# A nanobody against a bacterial peroxiredoxin

The target is a bacterial thioredoxin-dependent peroxiredoxin, possibly one domain of it: MSLHEKLSQLNAEIIAALPAESVTVMREQTQRLRESRIVASAPKTGDRLKDFHLPNHLGEMRSLAALRERGPVVVTFYRGGWCPYCNLELRAYQAVLPEIKTAGATLVAITPELPDASLTTSEKNELEFEILTDAHADYTRKLGLVFTLPEPLRPIYQGLGINLEEHNGEGQFDLPLAATFVVDIDGAIASAFVDADYTSRAEPTDVVEVLQSLVKQNA

The starting binder is a 124-residue nanobody: QVQLVESGGGLVQAGDSLRLACAASGITLSRATVGWFRQAPGKEREYIARIYAGSDETYYADSVKGRYTISRDNAKNTAYLQMNSLKPEDTANYYCAALGFDRDDGVYEFKIYWGQGTQVTVSS

A model of the two together, with the target as the first chain:
């Protein structure tokens, strides 16, 4: 079963379980984000992805430039371990991680969650790829991929038991769009997925296919 | 381990009433949204009633509104569905469900726990 199919099933179950008023607000806020055209200004295939310098859970700095020296880099942005769609996506990437590695690529995930929270996400999902903390979403904002959790959604999140400040730090309500980039050795984006709909994610098998095409071109 | 056990189903005549119960263990229903679903043979599962965690607000699908009432007894950790003025088209397998988060730490799994179902058959 594809990640898209799993996400669609999860979303149908969640929507069915929420008050109609909450679903309406959530849908309206996603539609407002689409209409803002934030996706239209996001990095695209052929662009160069801006470099990052971000810590892993041990405080060790990672840079896109250094990672590219070893091969292509898959960079995926997720909202946090509080997001069931993100956990499903991260597990789907773990399932194809051997194929990503066979293609000579490195996978990293970037999140605004503090290192303790991202470590817990990694352990609960049994992840073998690194998660990097983008404190305050500073790097993600430079890419134009940040939105602030709208005020109407905050009581809904609280009612679900989600406290963003516990995950991201006091005063931190900025979140990434769903986004995944395949970056070739030269820093060019070979494939880009960006969506305003937080239930939509790049298919990991499509990412593997892009990587396999890069191997053939570079051979 | 979370278990939901439905009871109270059976064969009744059109116009009759039934009360379904959903007894829970391994989860505290007062902290969960509890829903009732039904599935008739060859049809998709229908979400017909729910009672929300904390607020006790309720929701009913149009097909049952005014005839069905959902409630929760926190002392017994049990939810109920009172079904009045039953019609043959209400014939279905009825399921309760509970929504909870894994509260082990900062990783949240949005889970739906399902009961096994109880059959309601309404003869004309």
């Amino acid at each position: 079963m594809s990640l898209h199919e799993k996400l669609s099933q999860l979303n149908a179950e969640i929507i069915a379980a929420l008050p109609a008023e909450s679903v309406t607000v959530m849908r309206e806020q996603t539609q407002r984000l689409r209409e803002s055209r934030i996706v239209a200004s996001a990095p695209k295939t052929g662009d160069r992805l801006k470099d990052f310098h971000l810590p892993n859970h041990l405080g060790e700095m990672r840079s896109l430039a250094a990672l590219r020296e070893r091969g292509p880099v898959v960079v995926t942005f997720y909202r946090g371990g509080w997001c069931p769609y993100c956990n499903l996506e991260l597990r789907a990437y773990q399932a194809v991680l051997p194929e990503i590695k066979t293609a000579g690529a490195t996978l990293v995930a970037i999140t605004p969650e503090l290192p303790d929270a991202s470590l817990t996400t990694s352990e609960k999902n049994e992840l073998e790829f690194e998660i990097l903390t983008d404190a305050h979403a500073d790097y993600t904002r430079k890419l134009g991929l940040v939105f602030t959790l709208p005020e109407p959604l905050r009581p809904i999140y609280q009612g679900l038991g989600i406290n963003l400040e516990e995950h991201n730090g006091e005063g931190q309500f900025d979140l990434p769009l769903a986004a995944t980039f395949v970056v070739d050795i030269d820093g060019a984006i070979a494939s880009a997925f960006v969506d305003a709909d937080y239930t939509s994610r790049a298919e990991p098998t499509d990412v593997v296919e892009v990587l396999q095409s890069l191997v053939k071109q570079n051979a | 381990q979370v278990q939901l056990v439905e009871s109270g189903g059976g064969l009744v005549q059109a116009g009759d009433s039934l009360r379904l119960a959903c007894a829970a263990s391994g989860i505290t229903l007062s902290r969960a949204t509890v829903g009732w679903f039904r599935q008739a043979p060859g049809k998709e599962r229908e979400y017909i009633a729910r009672i929300y965690a904390g607020s006790d607000e309720t929701y009913y699908a149009d097909s049952v509104k005014g005839r069905y009432t959902i409630s929760r007894d926190n002392a017994k950790n049990t939810a109920y569905l009172q079904m009045n003025s039953l019609k043959p088209e209400d014939t279905a397998n009825y399921y309760c469900a509970a929504l909870g988060f894994d509260r082990d730490d900062g990783v949240y799994e949005f889970k739906i726990y399902w009961g096994q179902g109880t059959q309601v058959t309404v003869s004309s």

The site spans the target's helix around Glu13 to Ala17, the adjoining Leu18 and Pro19, loops near Trp82 and Gly161, and helices bearing Arg91 and Lys124. Numbering is sequential along each chain, with no antibody scheme.

All structures and binding changes here come from a model's predictions, not from measurement. Each mutant is compared with the working design, the best so far.

## CDR3 and the target's helices

The binder's Leu99, in CDR3, rests against the target's Ala17. Does p.Leu99Ile make a stronger partner? No, a weaker one is predicted, and the model cannot place it with confidence. Isoleucine branches right beside the backbone, which may fit poorly here.

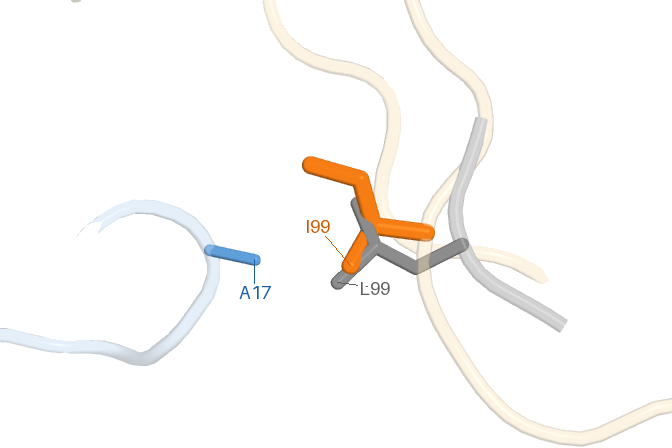
The p.Leu99Ile mutation, overlaid on the earlier pose beside Ala17, with the old side chain gray, the new one orange and target residues blue. These views use one predicted model apiece and draw its polar contacts as dashes; only those that persist from model to model count as bonds in the text.

Further along CDR3, Val107 lies against the target's Thr120 and Lys124, while Phe110 covers its Ile14 and Ala17. Is p.Val107Tyr/p.Phe110Ile a help, a hindrance or neither? A predicted hindrance, with no reliable pose. Tyrosine may crowd one spot, or isoleucine underfill the other, but the two effects cannot be separated.

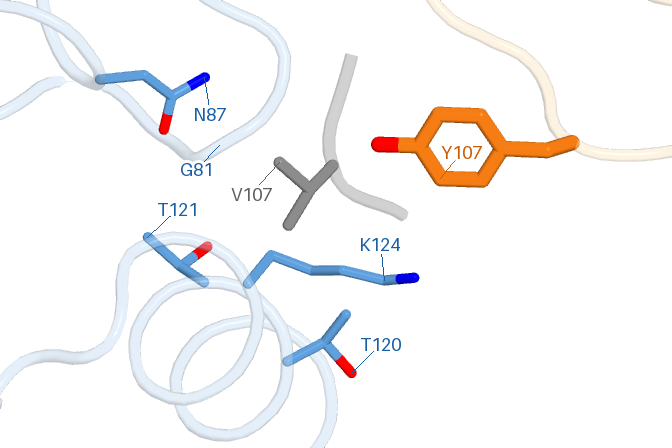
The p.Val107Tyr mutation, overlaid on the earlier pose near Thr120, Thr121 and Lys124.

Back at the binder's Leu99, beside the target's Ala17, what should we expect from p.Leu99Arg? Essentially no effect on predicted binding. Arginine still touches Ala17, probably through its unbranched stem. The binder's Arg31 gains contact with the target's Gly161, while Tyr108 stops packing there. The binder also loses Arg50's hydrogen bond to Ala16 and Ile112's contact with Glu13.

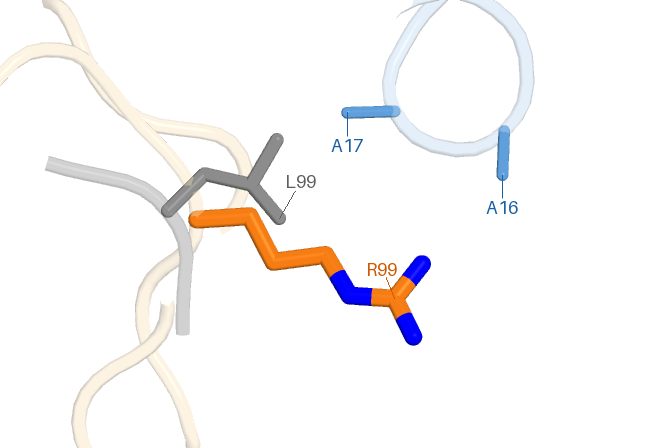
The p.Leu99Arg mutation beside the target's Ala16 and Ala17.

Ile112, late in the binder's CDR3, leans on the target's Glu13. What happens to affinity with p.Ile112Thr? Predicted affinity rises, and this mutant becomes the working design. Threonine only grazes Glu13, so added contact is not the explanation. A smaller, polar group may be a better neighbor for the charged glutamate.

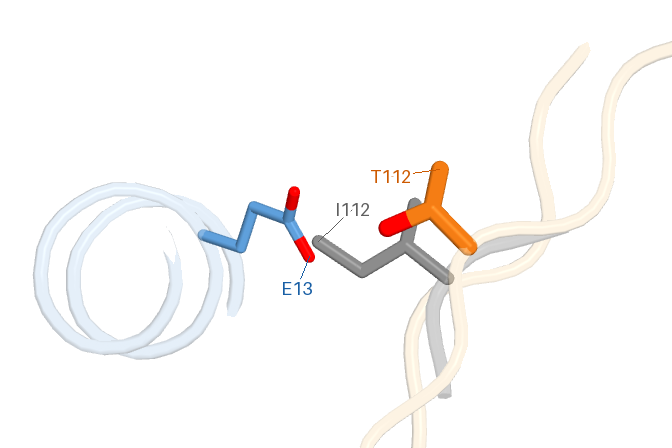
The p.Ile112Thr mutation beside the target's Glu13.

Suppose that Thr112, hardly in contact with the target's Glu13, is trimmed by p.Thr112Ser. What then? The model suggests little change, so threonine stays. Serine also just brushes Glu13, implying that the small polar character matters more than threonine's methyl group.

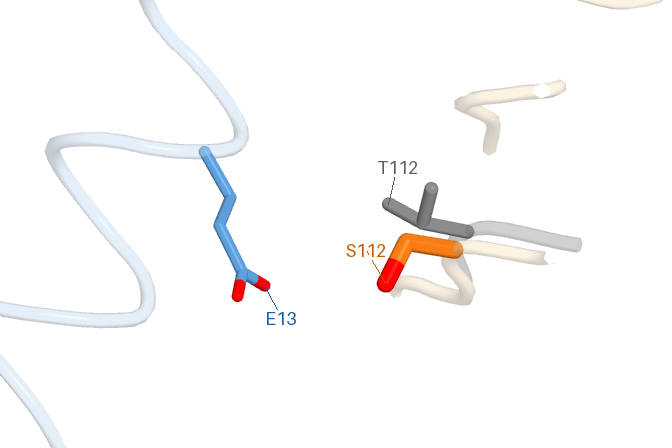
The p.Thr112Ser mutation beside the target's Glu13.

## Around the target's Ala17 and Pro19

In CDR2, the binder's Glu57 sits against the target's Pro19. Does p.Glu57Phe give a stronger partner? No, the prediction is for a weaker one. Phenylalanine keeps the Pro19 contact, and the binder's Arg103 gains a hydrogen bond to the target's Gly161 backbone. Aromatic rings often pair well with proline, so the contacts do not explain the loss.

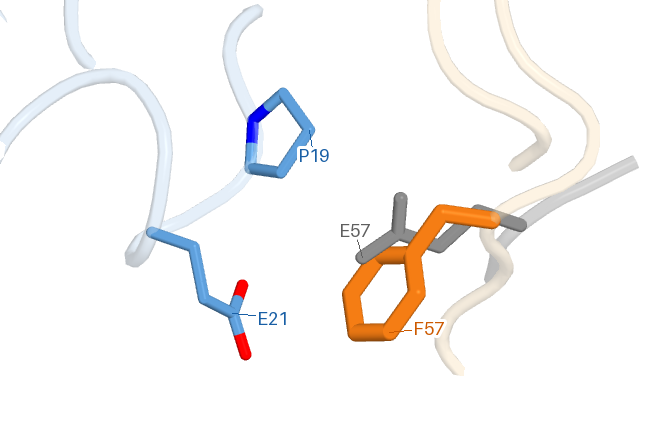
The p.Glu57Phe mutation near the target's Pro19 and Glu21.

The binder's Leu99 still meets the target's Ala17. What is the verdict on p.Leu99Met? A help, by the model's account, and it joins Thr112 in the working design. Methionine touches the same alanine, so the gain may lie in a better fit. Like leucine and arginine, it has no branch beside the backbone, and it combines flexibility with a nonpolar character.

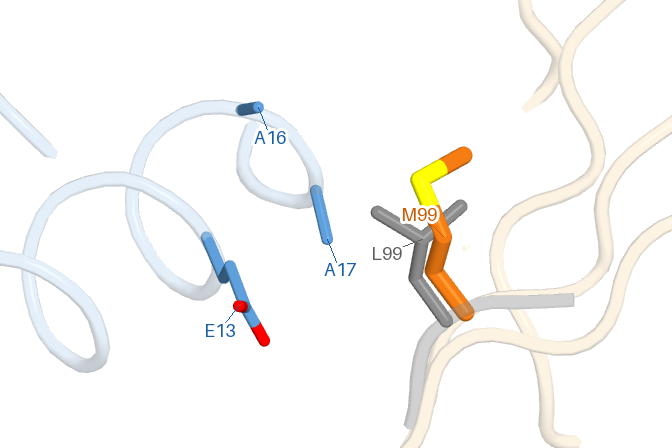
The p.Leu99Met mutation near the target's Glu13, Ala16 and Ala17.

## The CDR loops and the target's backbone

The binder's Arg103 hydrogen-bonds to the backbone of the target's Leu160. Nearby in CDR3, Tyr108 nestles against the target's Trp82, Gly161 and Ile162, bonds to Gly81 and Asn87 through its own backbone, and also bonds to the Gly161 backbone. What is the expected effect of p.Arg103Ile/p.Tyr108Glu? Binding is expected to diminish sharply, and no convincing pose emerges. Isoleucine cannot make arginine's side-chain bond, and glutamate brings charge to a largely nonpolar patch. Either or both could be responsible.

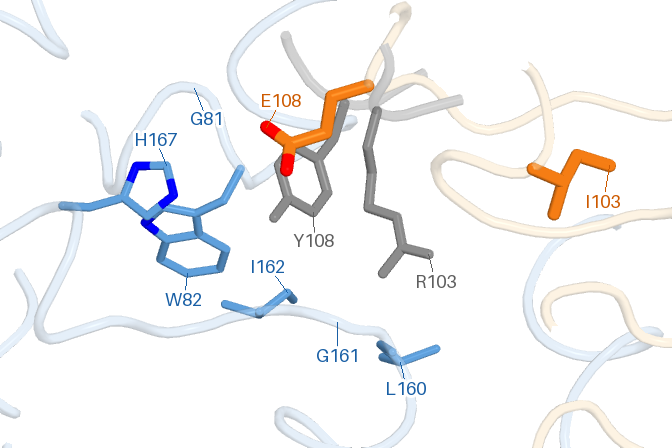
The p.Arg103Ile/p.Tyr108Glu mutations, overlaid on the earlier pose near Trp82, Leu160, Gly161 and Ile162.

In CDR1, the binder's Thr33 touches the target's Ala17 and hydrogen-bonds to its backbone. How does affinity respond to p.Thr33Asn? Predicted affinity falls steeply, and the binder's placement becomes uncertain. Asparagine can form hydrogen bonds too, but its longer reach and lack of a methyl group probably spoil a close fit.

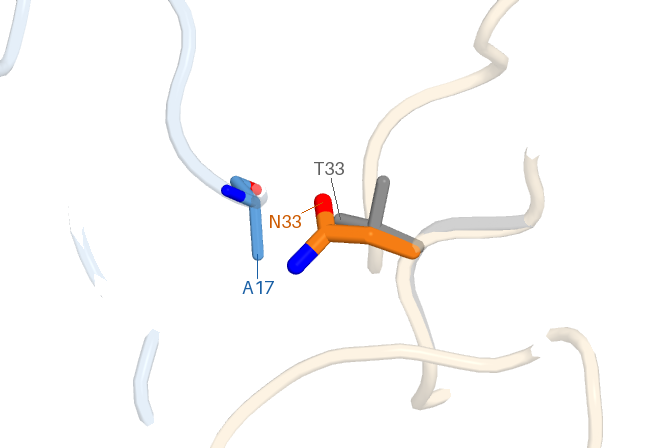
The p.Thr33Asn mutation, overlaid on the earlier pose beside Ala17.

Gly100, in the binder's CDR3, has no lasting contact with the target. What if p.Gly100Phe is introduced? Modelled binding hardly changes, and glycine stays. The ring finds no steady partner either, which probably explains why its bulk is tolerated. Elsewhere, the binder's framework residue Tyr47 gains packing against the target's Ala16.

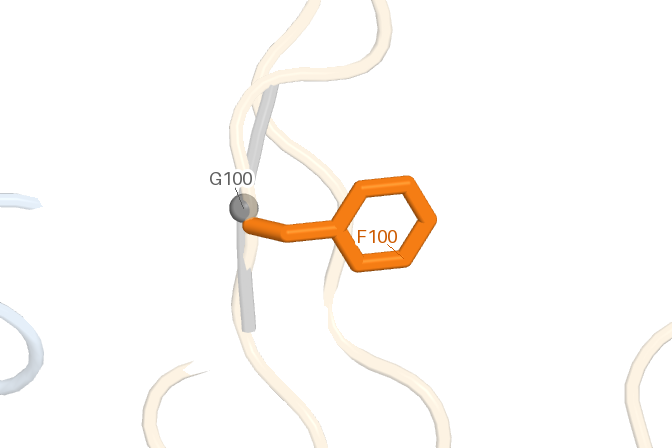
The p.Gly100Phe mutation, with no target residue near enough to draw.

## CDR2 and CDR3 across the site

The binder's Tyr52, in CDR2, spreads over the target's Ala17, Leu18 and Pro19, while Val107 meets its Thr120 and Lys124. Is p.Tyr52Trp/p.Val107Pro a stronger partner? No, it is predicted to be far weaker and lacks a dependable pose. Tryptophan might be too bulky, or proline might distort CDR3, but this mutant cannot tell us which.

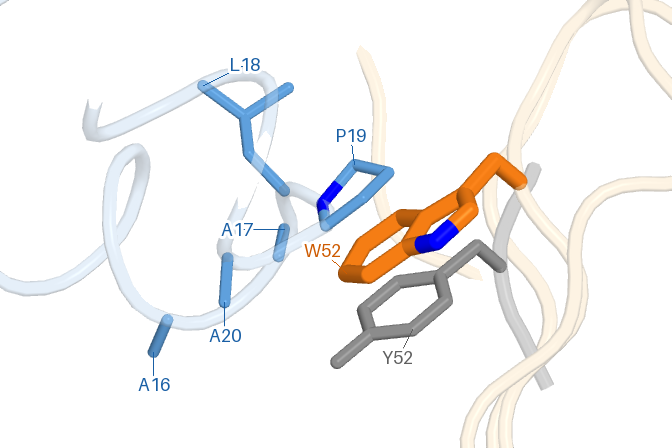
The p.Tyr52Trp mutation beside the target's Ala16 through Ala20.

Does p.Tyr52Asn, which removes the binder's ring from the target's Ala17, Leu18 and Pro19, help or hinder? It is a major hindrance in the model, which settles on no trustworthy pose. A short polar side chain probably cannot cover this nonpolar stretch.

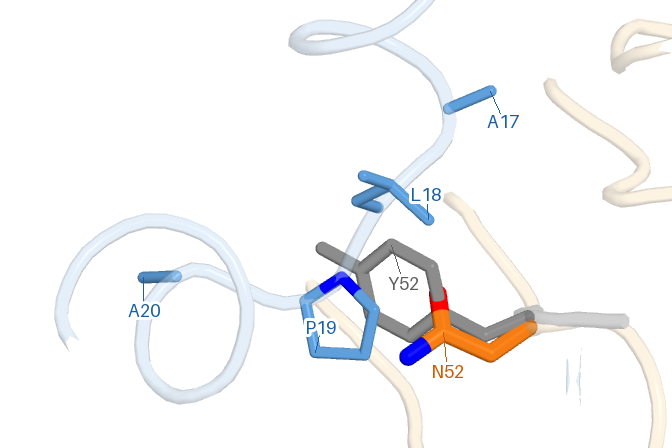
The p.Tyr52Asn mutation, overlaid on the earlier pose beside Ala17 through Ala20.

In the binder's CDR3, Gly106 makes no consistent contact, while Tyr108 lies against the target's Trp82, Gly161 and Ile162 and bonds to the Gly161 backbone. What effect is expected from p.Gly106Lys/p.Tyr108Phe? Binding is expected to improve, and both mutations enter the working design.

Lys106 forms a salt bridge with the target's Asp116 and lies along Ala117, Glu166 and His167. The binder's Asp105 also gains a hydrogen bond to the target's Thr120. Phe108 gives up the bond to Gly161 but preserves the ring packing and the backbone bonds to Gly81 and Asn87. A positive charge reaching an acidic patch is a plausible reason for the gain, though neither mutation is tested alone.

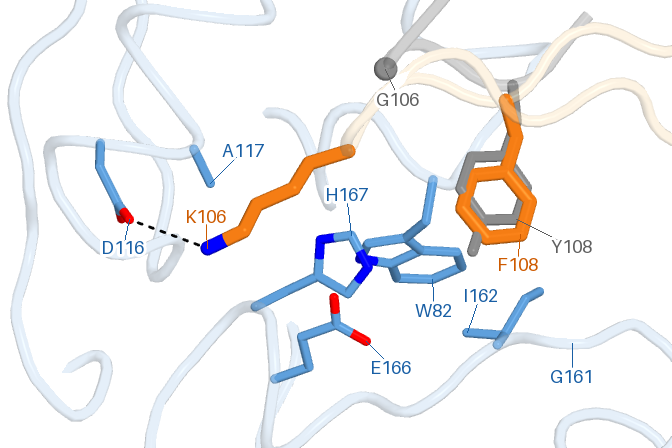
The p.Gly106Lys/p.Tyr108Phe mutations near the target's Trp82, Asp116, Gly161 and Glu166.

The binder's Tyr52 still covers the target's Ala17, Leu18 and Pro19. Where does affinity go with p.Tyr52Leu? Computed affinity falls. Leucine reaches Leu18 and Pro19 but loses Ala17, and a new hydrogen bond from the binder's Thr112 to the target's Glu13 does not compensate. The loss is milder than with asparagine, suggesting that both nonpolar character and the ring's breadth matter.

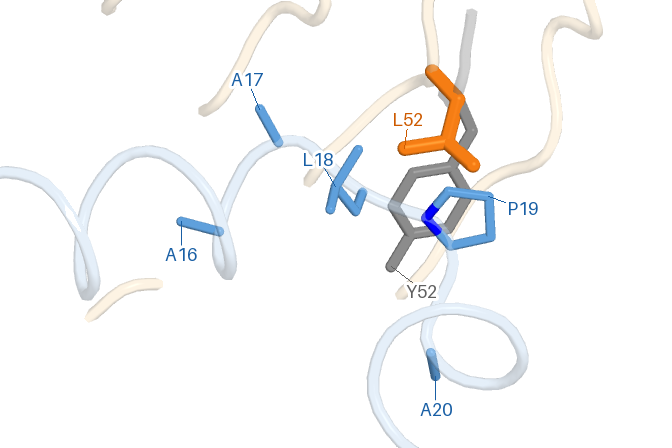
The p.Tyr52Leu mutation beside the target's Ala16 through Ala20.

Glu109, in the binder's CDR3, forms a salt bridge with the target's Arg91. Suppose we introduce p.Glu109Arg: how does binding fare? It is predicted to weaken greatly. The new arginine hydrogen-bonds to the backbone of the target's Lys124, but it also sits close to Arg91, likely turning attraction into repulsion.

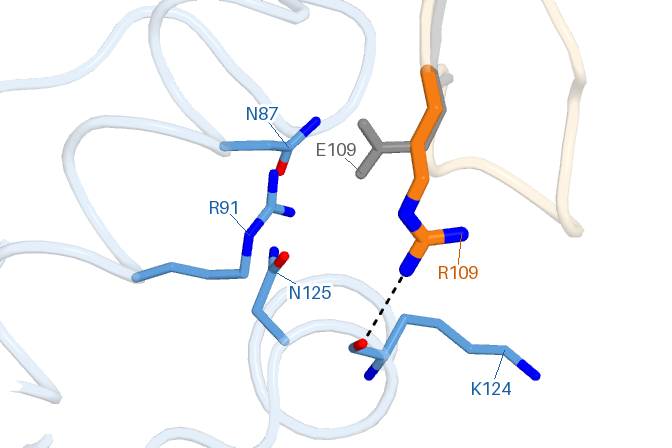
The p.Glu109Arg mutation near the target's Asn87, Arg91, Lys124 and Asn125.

## What this target wants

The best design overall carries p.Leu99Met/p.Gly106Lys/p.Tyr108Phe/p.Ile112Thr: QVQLVESGGGLVQAGDSLRLACAASGITLSRATVGWFRQAPGKEREYIARIYAGSDETYYADSVKGRYTISRDNAKNTAYLQMNSLKPEDTANYYCAAMGFDRDDKVFEFKTYWGQGTQVTVSS

It is predicted to bind far better than the starting nanobody, although confidence in its modelled interface is only moderate.

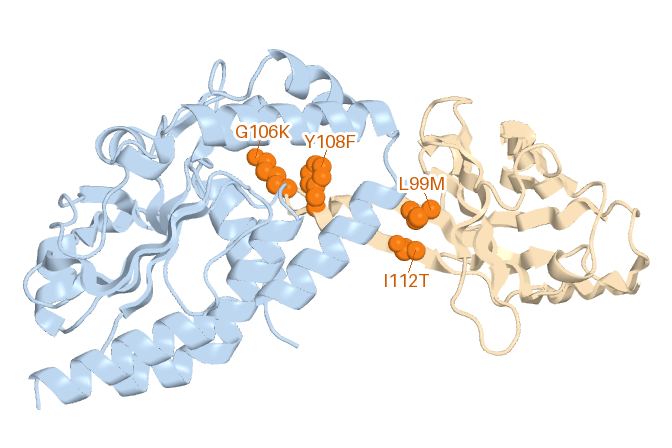
The whole final complex, with the target pale blue, the binder pale orange and side chains that differ from the start as orange spheres.

The predictions favor close, mostly nonpolar coverage of the target's Ala17 to Pro19. On the binder, that means compact, hydrogen-bonding Thr33, broad aromatic Tyr52 and flexible Met99. Beside the target's Glu13, binder position 112 does best with a small polar residue, either threonine or serine.

The best design also keeps Phe108 against the target's Trp82 and Ile162, Phe110 over Ile14, and Val107 by Thr120, though these positions are changed only in pairs. Its charges complement the target's: Glu109 faces Arg91, Lys106 faces Asp116, Asp104 faces Lys124 and Arg103 faces Glu166. Of these, only Glu109 is tested alone.

The predictions argue against arginine at binder position 109, asparagine at 33, smaller side chains at 52, phenylalanine at 57 and isoleucine at 99. Extra bulk at position 100 brings no predicted benefit.